# Side-chain replacements in a minibinder against a DUF2190 protein

The target is a DUF2190 domain-containing protein from Enterobacterales.

Target sequence: MNIPVLTTAHKVEAVVLPRQLVTHGTVTDEIVPAADGSKLIIGVTTIIGSAIGEAADVIRYGLAPVKYGADITAGQPLTADAEGRAVPAAAGNFYIGFAEYAGAEDDLGSVWIAPGQLAAAAAGG

Starting binder: QNEFYDRMYEHLLELLKKFEGRFSPQVRELVERFIERFREGPKNQMRAEEEFAEEFRKQNLRSEKRVVQEFFDEQFDFWRELKR

Co-folded model of the target and the binder:
Amino acid sequence: MNIPVLTTAHKVEAVVLPRQLVTHGTVTDEIVPAADGSKLIIGVTTIIGSAIGEAADVIRYGLAPVKYGADITAGQPLTADAEGRAVPAAAGNFYIGFAEYAGAEDDLGSVWIAPGQLAAAAAGG
Amino acid sequence: QNEFYDRMYEHLLELLKKFEGRFSPQVRELVERFIERFREGPKNQMRAEEEFAEEFRKQNLRSEKRVVQEFFDEQFDFWRELKR
């Protein structure tokens, strides 16, 4: 059964890899790999990566294959690690969506794209 | 498991046959390298995809990205079916 997928093309400001989480760069409509959950994650690249100055296709809506960066359980909200891999989101993180299937670090996984942000942790130390 | 891996590999071979008339010689060679790398072990899928993407860019095959995306999307759909 096909699920509608929205894909948009964006020039890259740094090399993007396959199945990588991406975020806004410094120029309108340009992207870079996401490096953490501190800002909005806008989508996942396809199998075709891109060199600087070229365009990459980014999946913005639907179910997307994504490289996992940790052990993931189904239903976890996912954010980016330093390599743009999908990892469980921590308090306060922006997330790209929720894991569809469990998997392990460096596996191909699947995310249901539903961007949001987790509540910050309660103040305390 | 061997069974999950074997089914993934068999499906890749079926897809290669389905797509061979749509691939240029250069793309076909890269897809064959991907399948060979995948055959080396079940943990190699992401690494093989990354190597494929790097070579695809280095050979300037970007005009053929749509047929390649279709090929890998069909494999991903099969992967999802096996996960159910």

Every structure here is predicted, and the effect of each replacement is inferred from those predictions rather than measured.

## The Tyr101 edge and the loop around target Gly49

Step 1 makes K83M in the starting binder, whose Lys83 rests against target Tyr101. Once it is introduced, the design is predicted to bind more tightly. Met83 keeps that contact, and an uncharged, greasy chain probably suits the ring better. Elsewhere, binder Arg62 gains a hydrogen bond to the backbone of target Ala55, while binder Gln69 leaves target Ile48. This variant becomes the template, the best design so far, on which the next step builds.

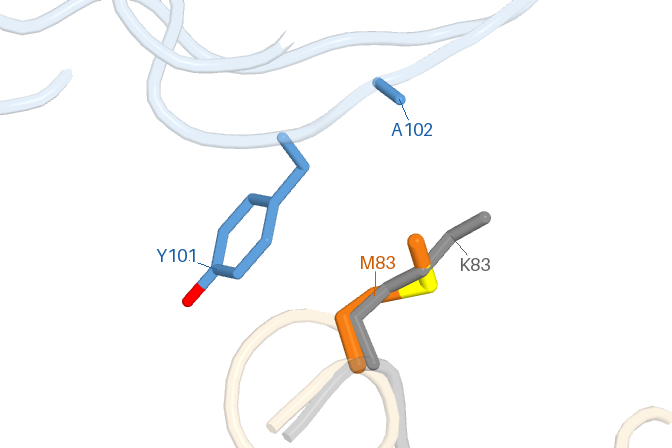
K83M beside target Tyr101 and Ala102, with the old side chain gray, the new one orange and target residues blue. Throughout, dashed lines are the polar contacts of just the one model drawn; some don't hold up in repeat predictions, and the text doesn't count them.

Step 2 is R57I, replacing an arginine that only grazes target Ala51. Computed against the template, the outcome is strongly negative for binding. Ile57 lies against target Gly49 and Ser50, binder Glu50 meets target Pro18, and binder Arg62 stops packing against target Glu54. These small shifts do not explain so large a drop. Arg57 stays.

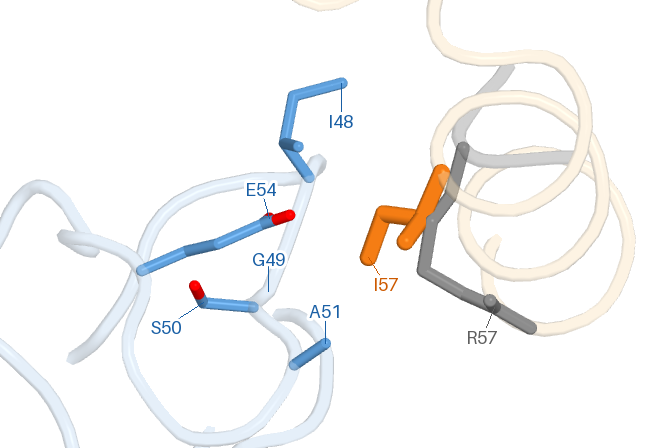
R57I with target Ile48, Gly49, Ser50, Ala51 and Glu54.

Step 3 alters the binder by A53S+D77E. Ala53 brushes target Pro18 and Ile47, while Asp77 hydrogen-bonds to the backbone of target Asn2 and Ile3. The predicted grip tightens, and both replacements enter the template. Ser53 sits against Pro18 and hydrogen-bonds to the backbone of target Ile47 and Gly49, whereas Glu77 has no lasting contact. A small hydroxyl pairing with exposed loop backbone is a plausible cause, though neither replacement is tested alone.

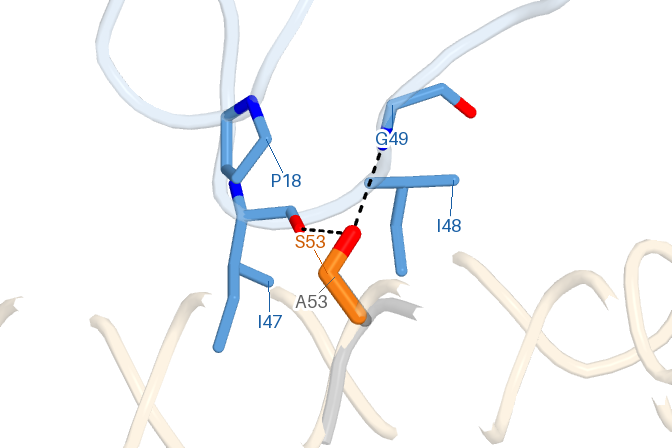
A53S among target Pro18, Ile47, Ile48 and Gly49.

Step 4 is R7K+R57I. Arg7 makes no regular contact, and Arg57 now skims target Gly49, Ala51 and Glu54. This binder roughly matches the template in predicted binding and is not kept. Lys7 stays off the target, and Ile57 again covers target Gly49 and Ser50. Binder Phe52, Lys65 and Val68 close on target Ile48 as binder Gln69 leaves it, and binder Ser53 loses its bond to target Ile47. Set beside step 2, this suggests that the effect of Ile57 depends on the surrounding sequence.

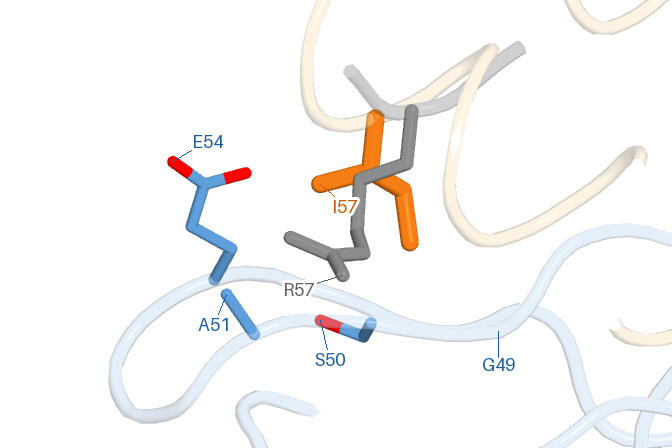
R57I next to target Gly49, Ser50, Ala51 and Glu54.

## The strand surface around target Leu108 and Ser110

Step 5 tries F76Y on a ring that lies across target Ala64, Pro65 and Ser110. The predicted verdict is neutral, so the template keeps Phe76. Tyr76 holds the same contacts, reaches target Leu63 and hydrogen-bonds to Ser110. The new bond may only repay the cost of taking the hydroxyl out of water.

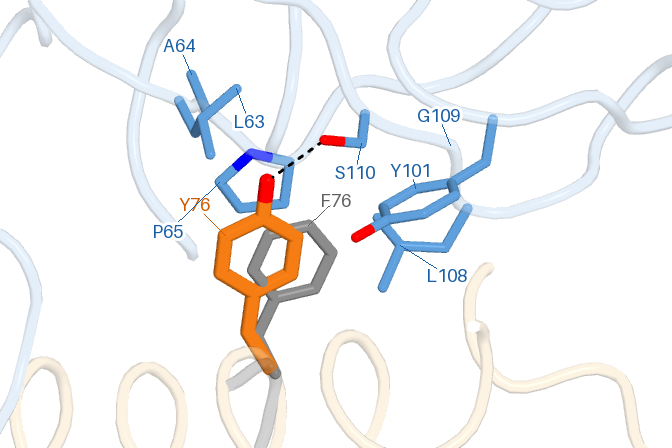
F76Y with target Leu63, Ala64, Pro65 and Ser110.

Step 6 is Q45L, where the glutamine leans on target Leu108. The modelled interaction keeps about the strength of the template, and the replacement is dropped. Leu45 touches the same leucine, and binder Arg62 gains a bond to the backbone of target Gly49. Extra hydrophobicity at position 45 apparently adds little.

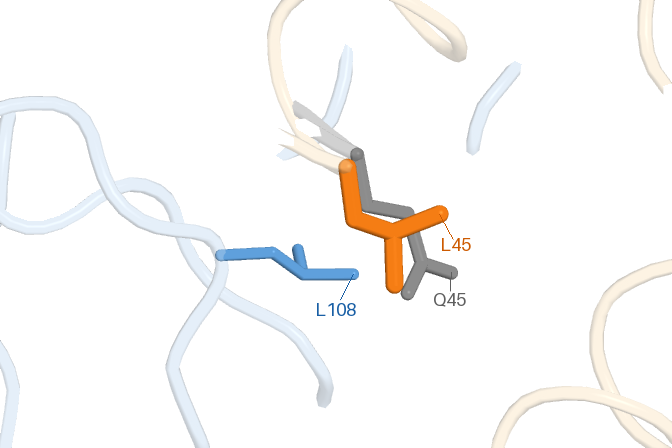
Q45L beside target Leu108.

Step 7 combines M46D+F72V+W79I. Met46 touches target Arg19, Lys67, Asp107 and Leu108, Phe72 meets target Ile47, and Trp79 covers target Tyr101 and Gly109. With these introduced, the design is predicted to be a far weaker binder and is discarded. It cannot be placed reliably on the target, so there are no new contacts to read. Shrinking three large nonpolar side chains, and charging one, probably removes too much buried surface, but the blame cannot be divided.

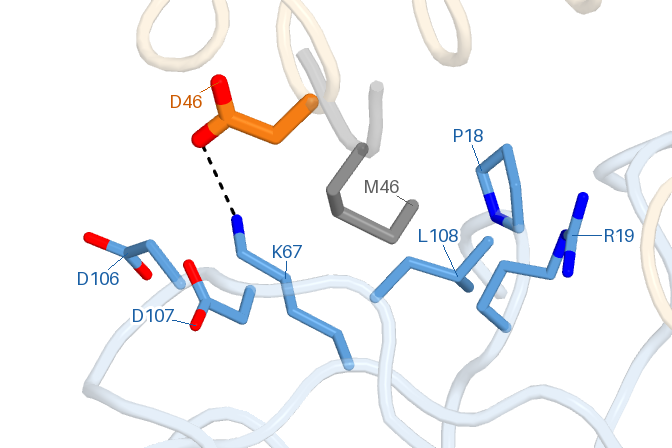
M46D with target Arg19, Lys67, Asp107 and Leu108.

## The target's Ile48 loop and nearby charges

Step 8 is N44Y+F56I+R57M. Asn44 lightly touches target Asp106 and Asp107, Phe56 presses on target Ile48, and Arg57 skims target Gly49, Ala51 and Glu54. The computed result is strongly negative, leaving the template unchanged. Tyr44 finds no stable partner, Ile56 still reaches Ile48, and Met57 lies along target Gly49 to Ala51. Binder Val68 takes over from binder Gln69 on Ile48, and binder Ser53 loses its bond to target Ile47. Those shifts also occur in the neutral step 4, so the missing Phe56 ring is a likelier suspect, though unproven.

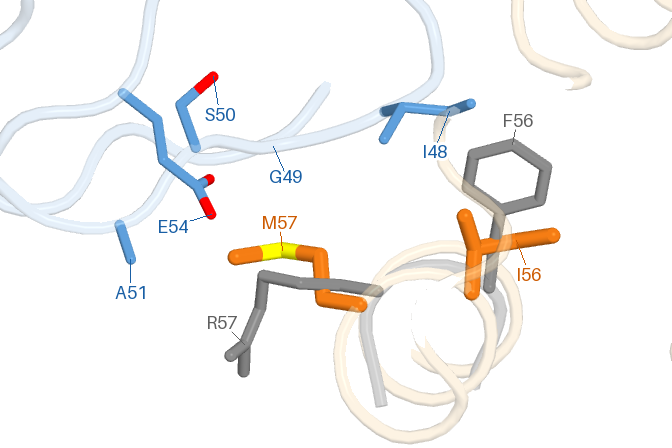
R57M and F56I along target Ile48, Gly49, Ser50 and Ala51.

Step 9 changes the binder by E50R+R62T+R80Y. Glu50 forms a salt bridge with target Lys67, Arg62 forms another with target Glu54, and Arg80 rests on target Leu63 and Tyr101. The predicted grip loosens greatly, and none is kept. Arg50 puts a positive charge beside Lys67, Thr62 falls out of contact, and Tyr80 adds target Ile3 to the old partners. Packing around target Ile48 also shifts, and the bond from binder Ser53 to target Ile47 goes. Trading two salt bridges for a repulsion is the likely cost.

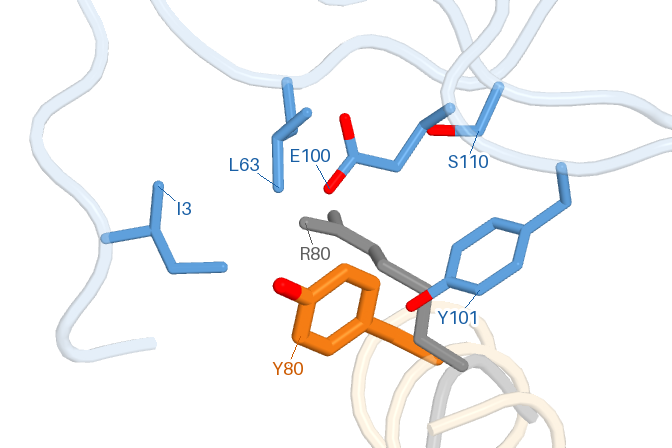
R80Y with target Ile3, Leu63 and Tyr101.

Step 10 is Q69R. The glutamine hydrogen-bonds to target Thr46 and fits against both it and target Ile48. The binder carrying arginine underperforms the template in predicted binding, so Gln69 stays. Arg69 still touches Thr46, but bonds to target Thr7 instead and leaves Ile48. The longer, charged chain seems to overshoot a site that fits an amide.

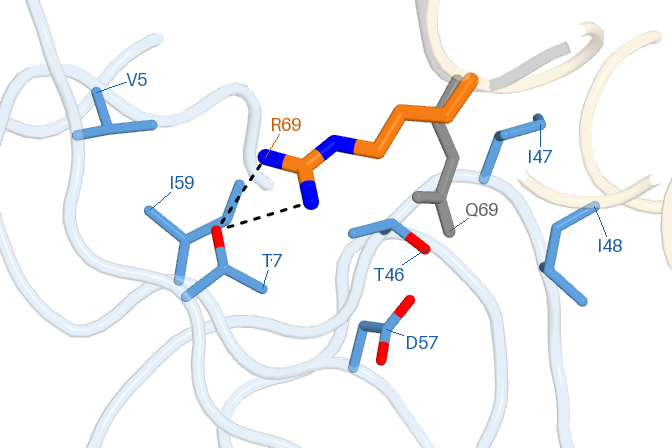
Q69R with target Thr7, Thr46, Ile48 and Asp57.

Step 11 makes M46E alone, at the methionine spanning target Arg19, Lys67, Asp107 and Leu108. The verdict is a large predicted loss, and Met46 stays. Glu46 forms a salt bridge with Lys67 but gives up the other partners. This site looks charged, yet it probably wants a nonpolar chain against Leu108 and the carbon stems of Arg19 and Lys67. That reading also fits the aspartate in step 7.

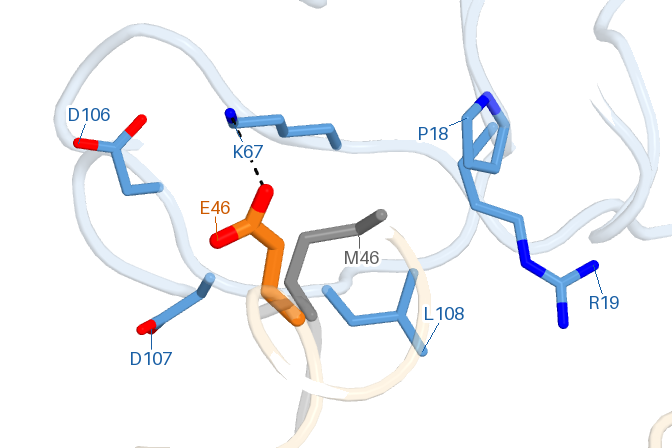
M46E among target Arg19, Lys67, Asp107 and Leu108.

## The target face from Ile48 across Pro65 to Tyr101

Step 12 is G41D+R57I+F76Y. Gly41 sits in a binder loop with no regular contact, Arg57 grazes target Gly49, Ala51 and Glu54, and Phe76 covers target Ala64, Pro65 and Ser110. The predicted interaction gains strength, and all three join the template.

Asp41 stays off the target, Ile57 settles on target Gly49 and Ser50, and Tyr76 adds its bond to Ser110. Binder Phe52, Lys65 and Val68 gather around target Ile48. In exchange, binder Gln45 and Arg62 pack less against target Leu108 and Glu54, and binder Ser53 loses its bond to target Ile47. Neither R57I nor F76Y helps in earlier steps, and G41D is never tested alone, so the gain can be credited only to the combination.

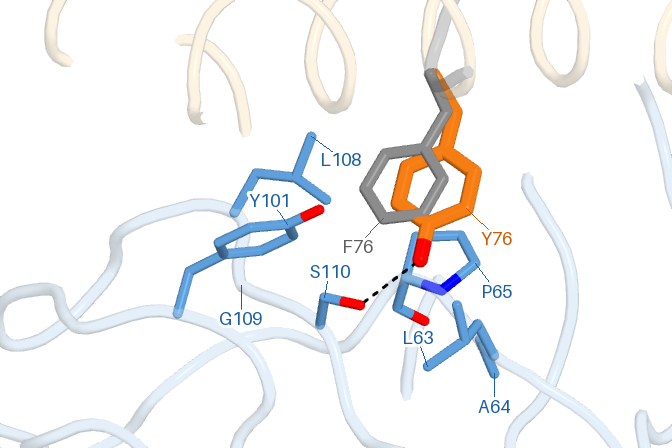
F76Y against target Ala64, Pro65 and Ser110.

Step 13 is R80K, at an arginine resting on target Tyr101. With lysine in place, the design is predicted to bind neither more tightly nor more weakly, and Arg80 stays. Lys80 touches the same ring, so either long, positive chain seems to serve.

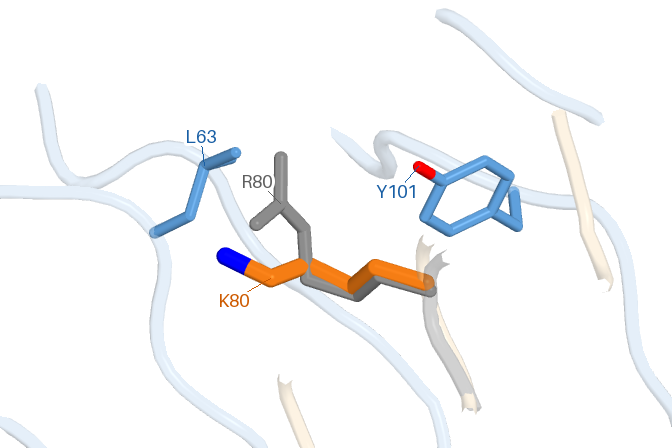
R80K beside target Leu63 and Tyr101.

Step 14 is R62K+Q69M+R80K. Arg62 pairs with target Glu54, and Arg80 touches target Tyr101. Gln69 now hydrogen-bonds to target Thr46 and Asp57 and also contacts target Ile47. Computed against the template, the outcome is negative, and the set is dropped. Lys62 keeps the salt bridge and Lys80 moves to target Leu63, while Met69 merely touches Thr46. Since the other two replacements are conservative, and R80K alone is neutral, the lost amide bonds are the likeliest cause.

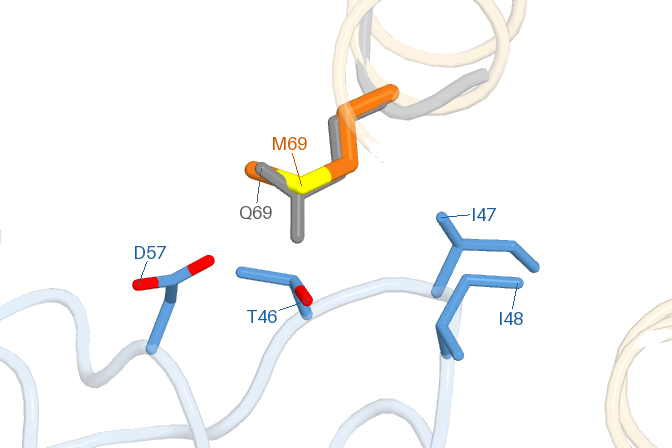
Q69M with target Thr46, Ile47, Ile48 and Asp57.

Step 15 alters the binder by Q45F+W79N+M83E. Gln45 just reaches target Leu108, Trp79 spreads over target Tyr101 and Leu108 to Ser110, and Met83 lies on Tyr101. The modelled grip loosens, so the template stands. Phe45 meets Leu108 and Glu83 still touches Tyr101, but Asn79 holds no lasting contact. Losing the broad indole probably matters most, though a charge at position 83 may contribute.

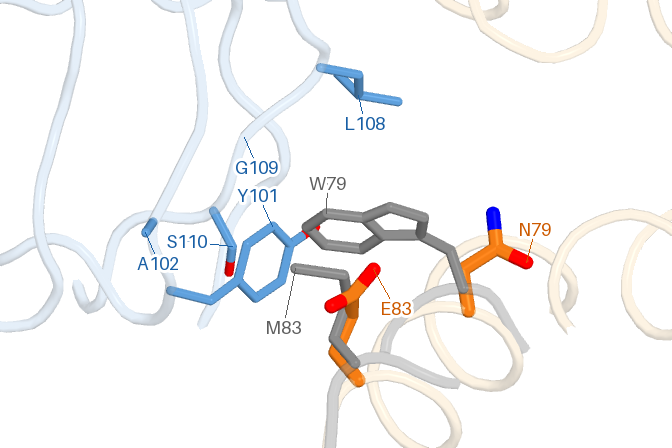
W79N and M83E near target Tyr101, Leu108, Gly109 and Ser110.

Step 16 is V68A+Q69A+Y76F. Val68 touches target Ile48, Gln69 bonds to target Thr46 and Asp57, and Tyr76 covers target Ala64 and Pro65 while bonding to target Ser110. This binder falls short of the template in predicted binding and is set aside. Ala68 loses contact, Ala69 only brushes target Ile47, and Phe76 keeps the packing without the bond. Each could contribute, and the result agrees with the other losses seen when Gln69 is replaced.

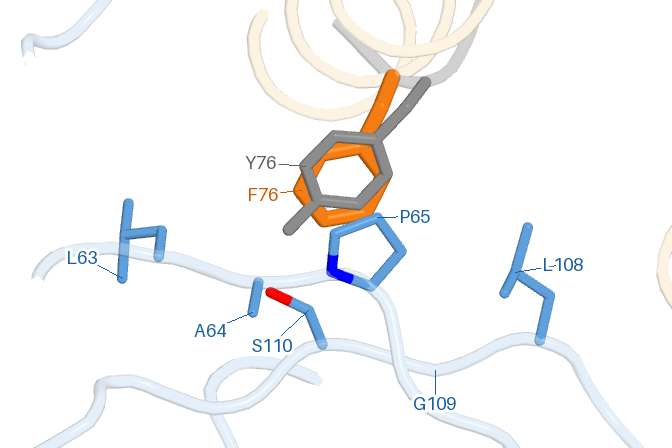
Y76F over target Ala64, Pro65 and Ser110.

Step 17 tries F56M+Y76L, replacing the ring on target Ile48 and the ring on target Ala64, Pro65 and Ser110. The predicted verdict is a heavy loss, and both rings stay. Met56 still reaches Ile48, but binder Phe52 slips off it, and Leu76 retains only Pro65. Aliphatic chains probably cover these surfaces less well than flat rings, although the two effects are not separated.

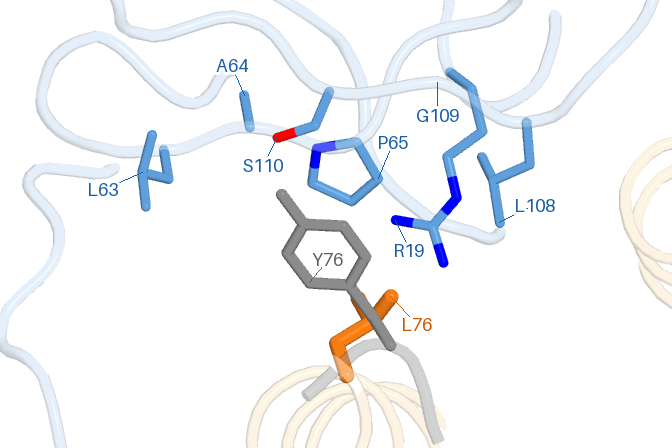
Y76L with target Ala64, Pro65 and Ser110.

## Binder positions outside the contact face

Step 18 is K17E+N60G, in the binder's first helix and a loop, where neither residue has a regular target contact. The predicted interaction keeps about the strength of the template, and the pair is not adopted. Glu17 and Gly60 also stay clear of the target, which probably explains the flat result.

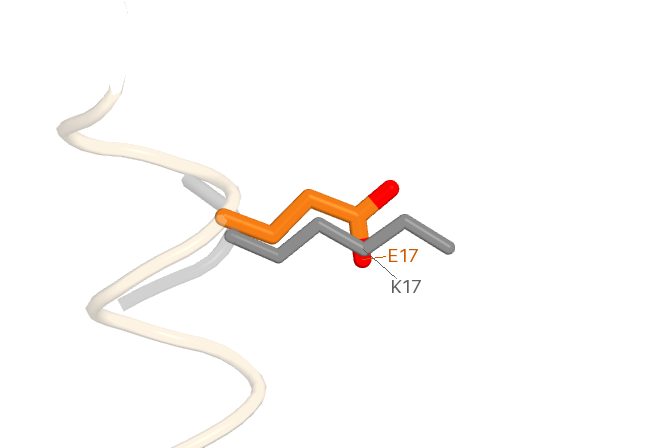
K17E, with no target residue close enough to be drawn.

## What this target wants from a binder

The best design is the template from step 12. It carries G41D+A53S+R57I+F76Y+D77E+K83M and is predicted to bind far better than the start, with a confidently modelled interface.

Final binder: QNEFYDRMYEHLLELLKKFEGRFSPQVRELVERFIERFREDPKNQMRAEEEFSEEFIKQNLRSEKRVVQEFFDEQYEFWRELMR

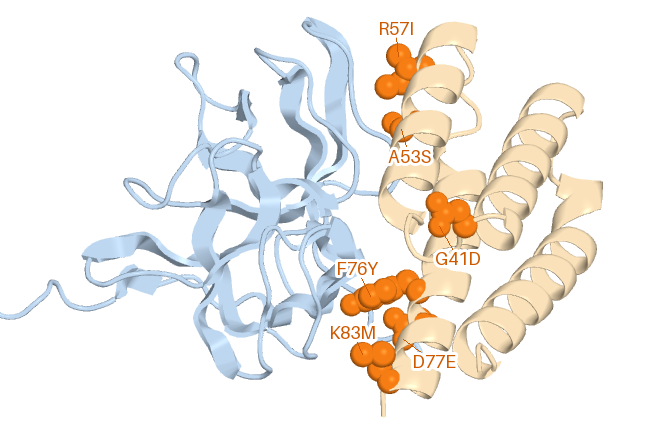
The whole final complex, with the target pale blue, the binder pale orange and side chains that differ from the start as orange spheres.

The predictions favor broad nonpolar coverage from the binder's third and fourth helices. Met46 lies against target Arg19, Lys67 and Leu108, the rings of Phe52, Phe56 and Phe72 cover target Ile47 and Ile48, and a ring at position 76 spans target Ala64, Pro65 and Ser110. Trp79 and Met83 sit on target Tyr101. Of these preferences, the two methionines are supported by single replacements, while the case for the rings rests mainly on combined steps and modelled contacts.

Among the binder's polar residues, the predictions favor Gln69 bonded to target Thr46 and Asp57, and probably a small hydroxyl at position 53 for the backbone of target Gly49. They also point to an acid at 50 facing target Lys67 and a base at 62 facing target Glu54. Binder positions 45 and 80 tolerate the single replacements tried, while Ile57 is favored only in combination. The changes to avoid, by these predictions, are an acid at 46, a positive charge at 50, replacing Gln69, and shrinking the aromatic side chains that face the target.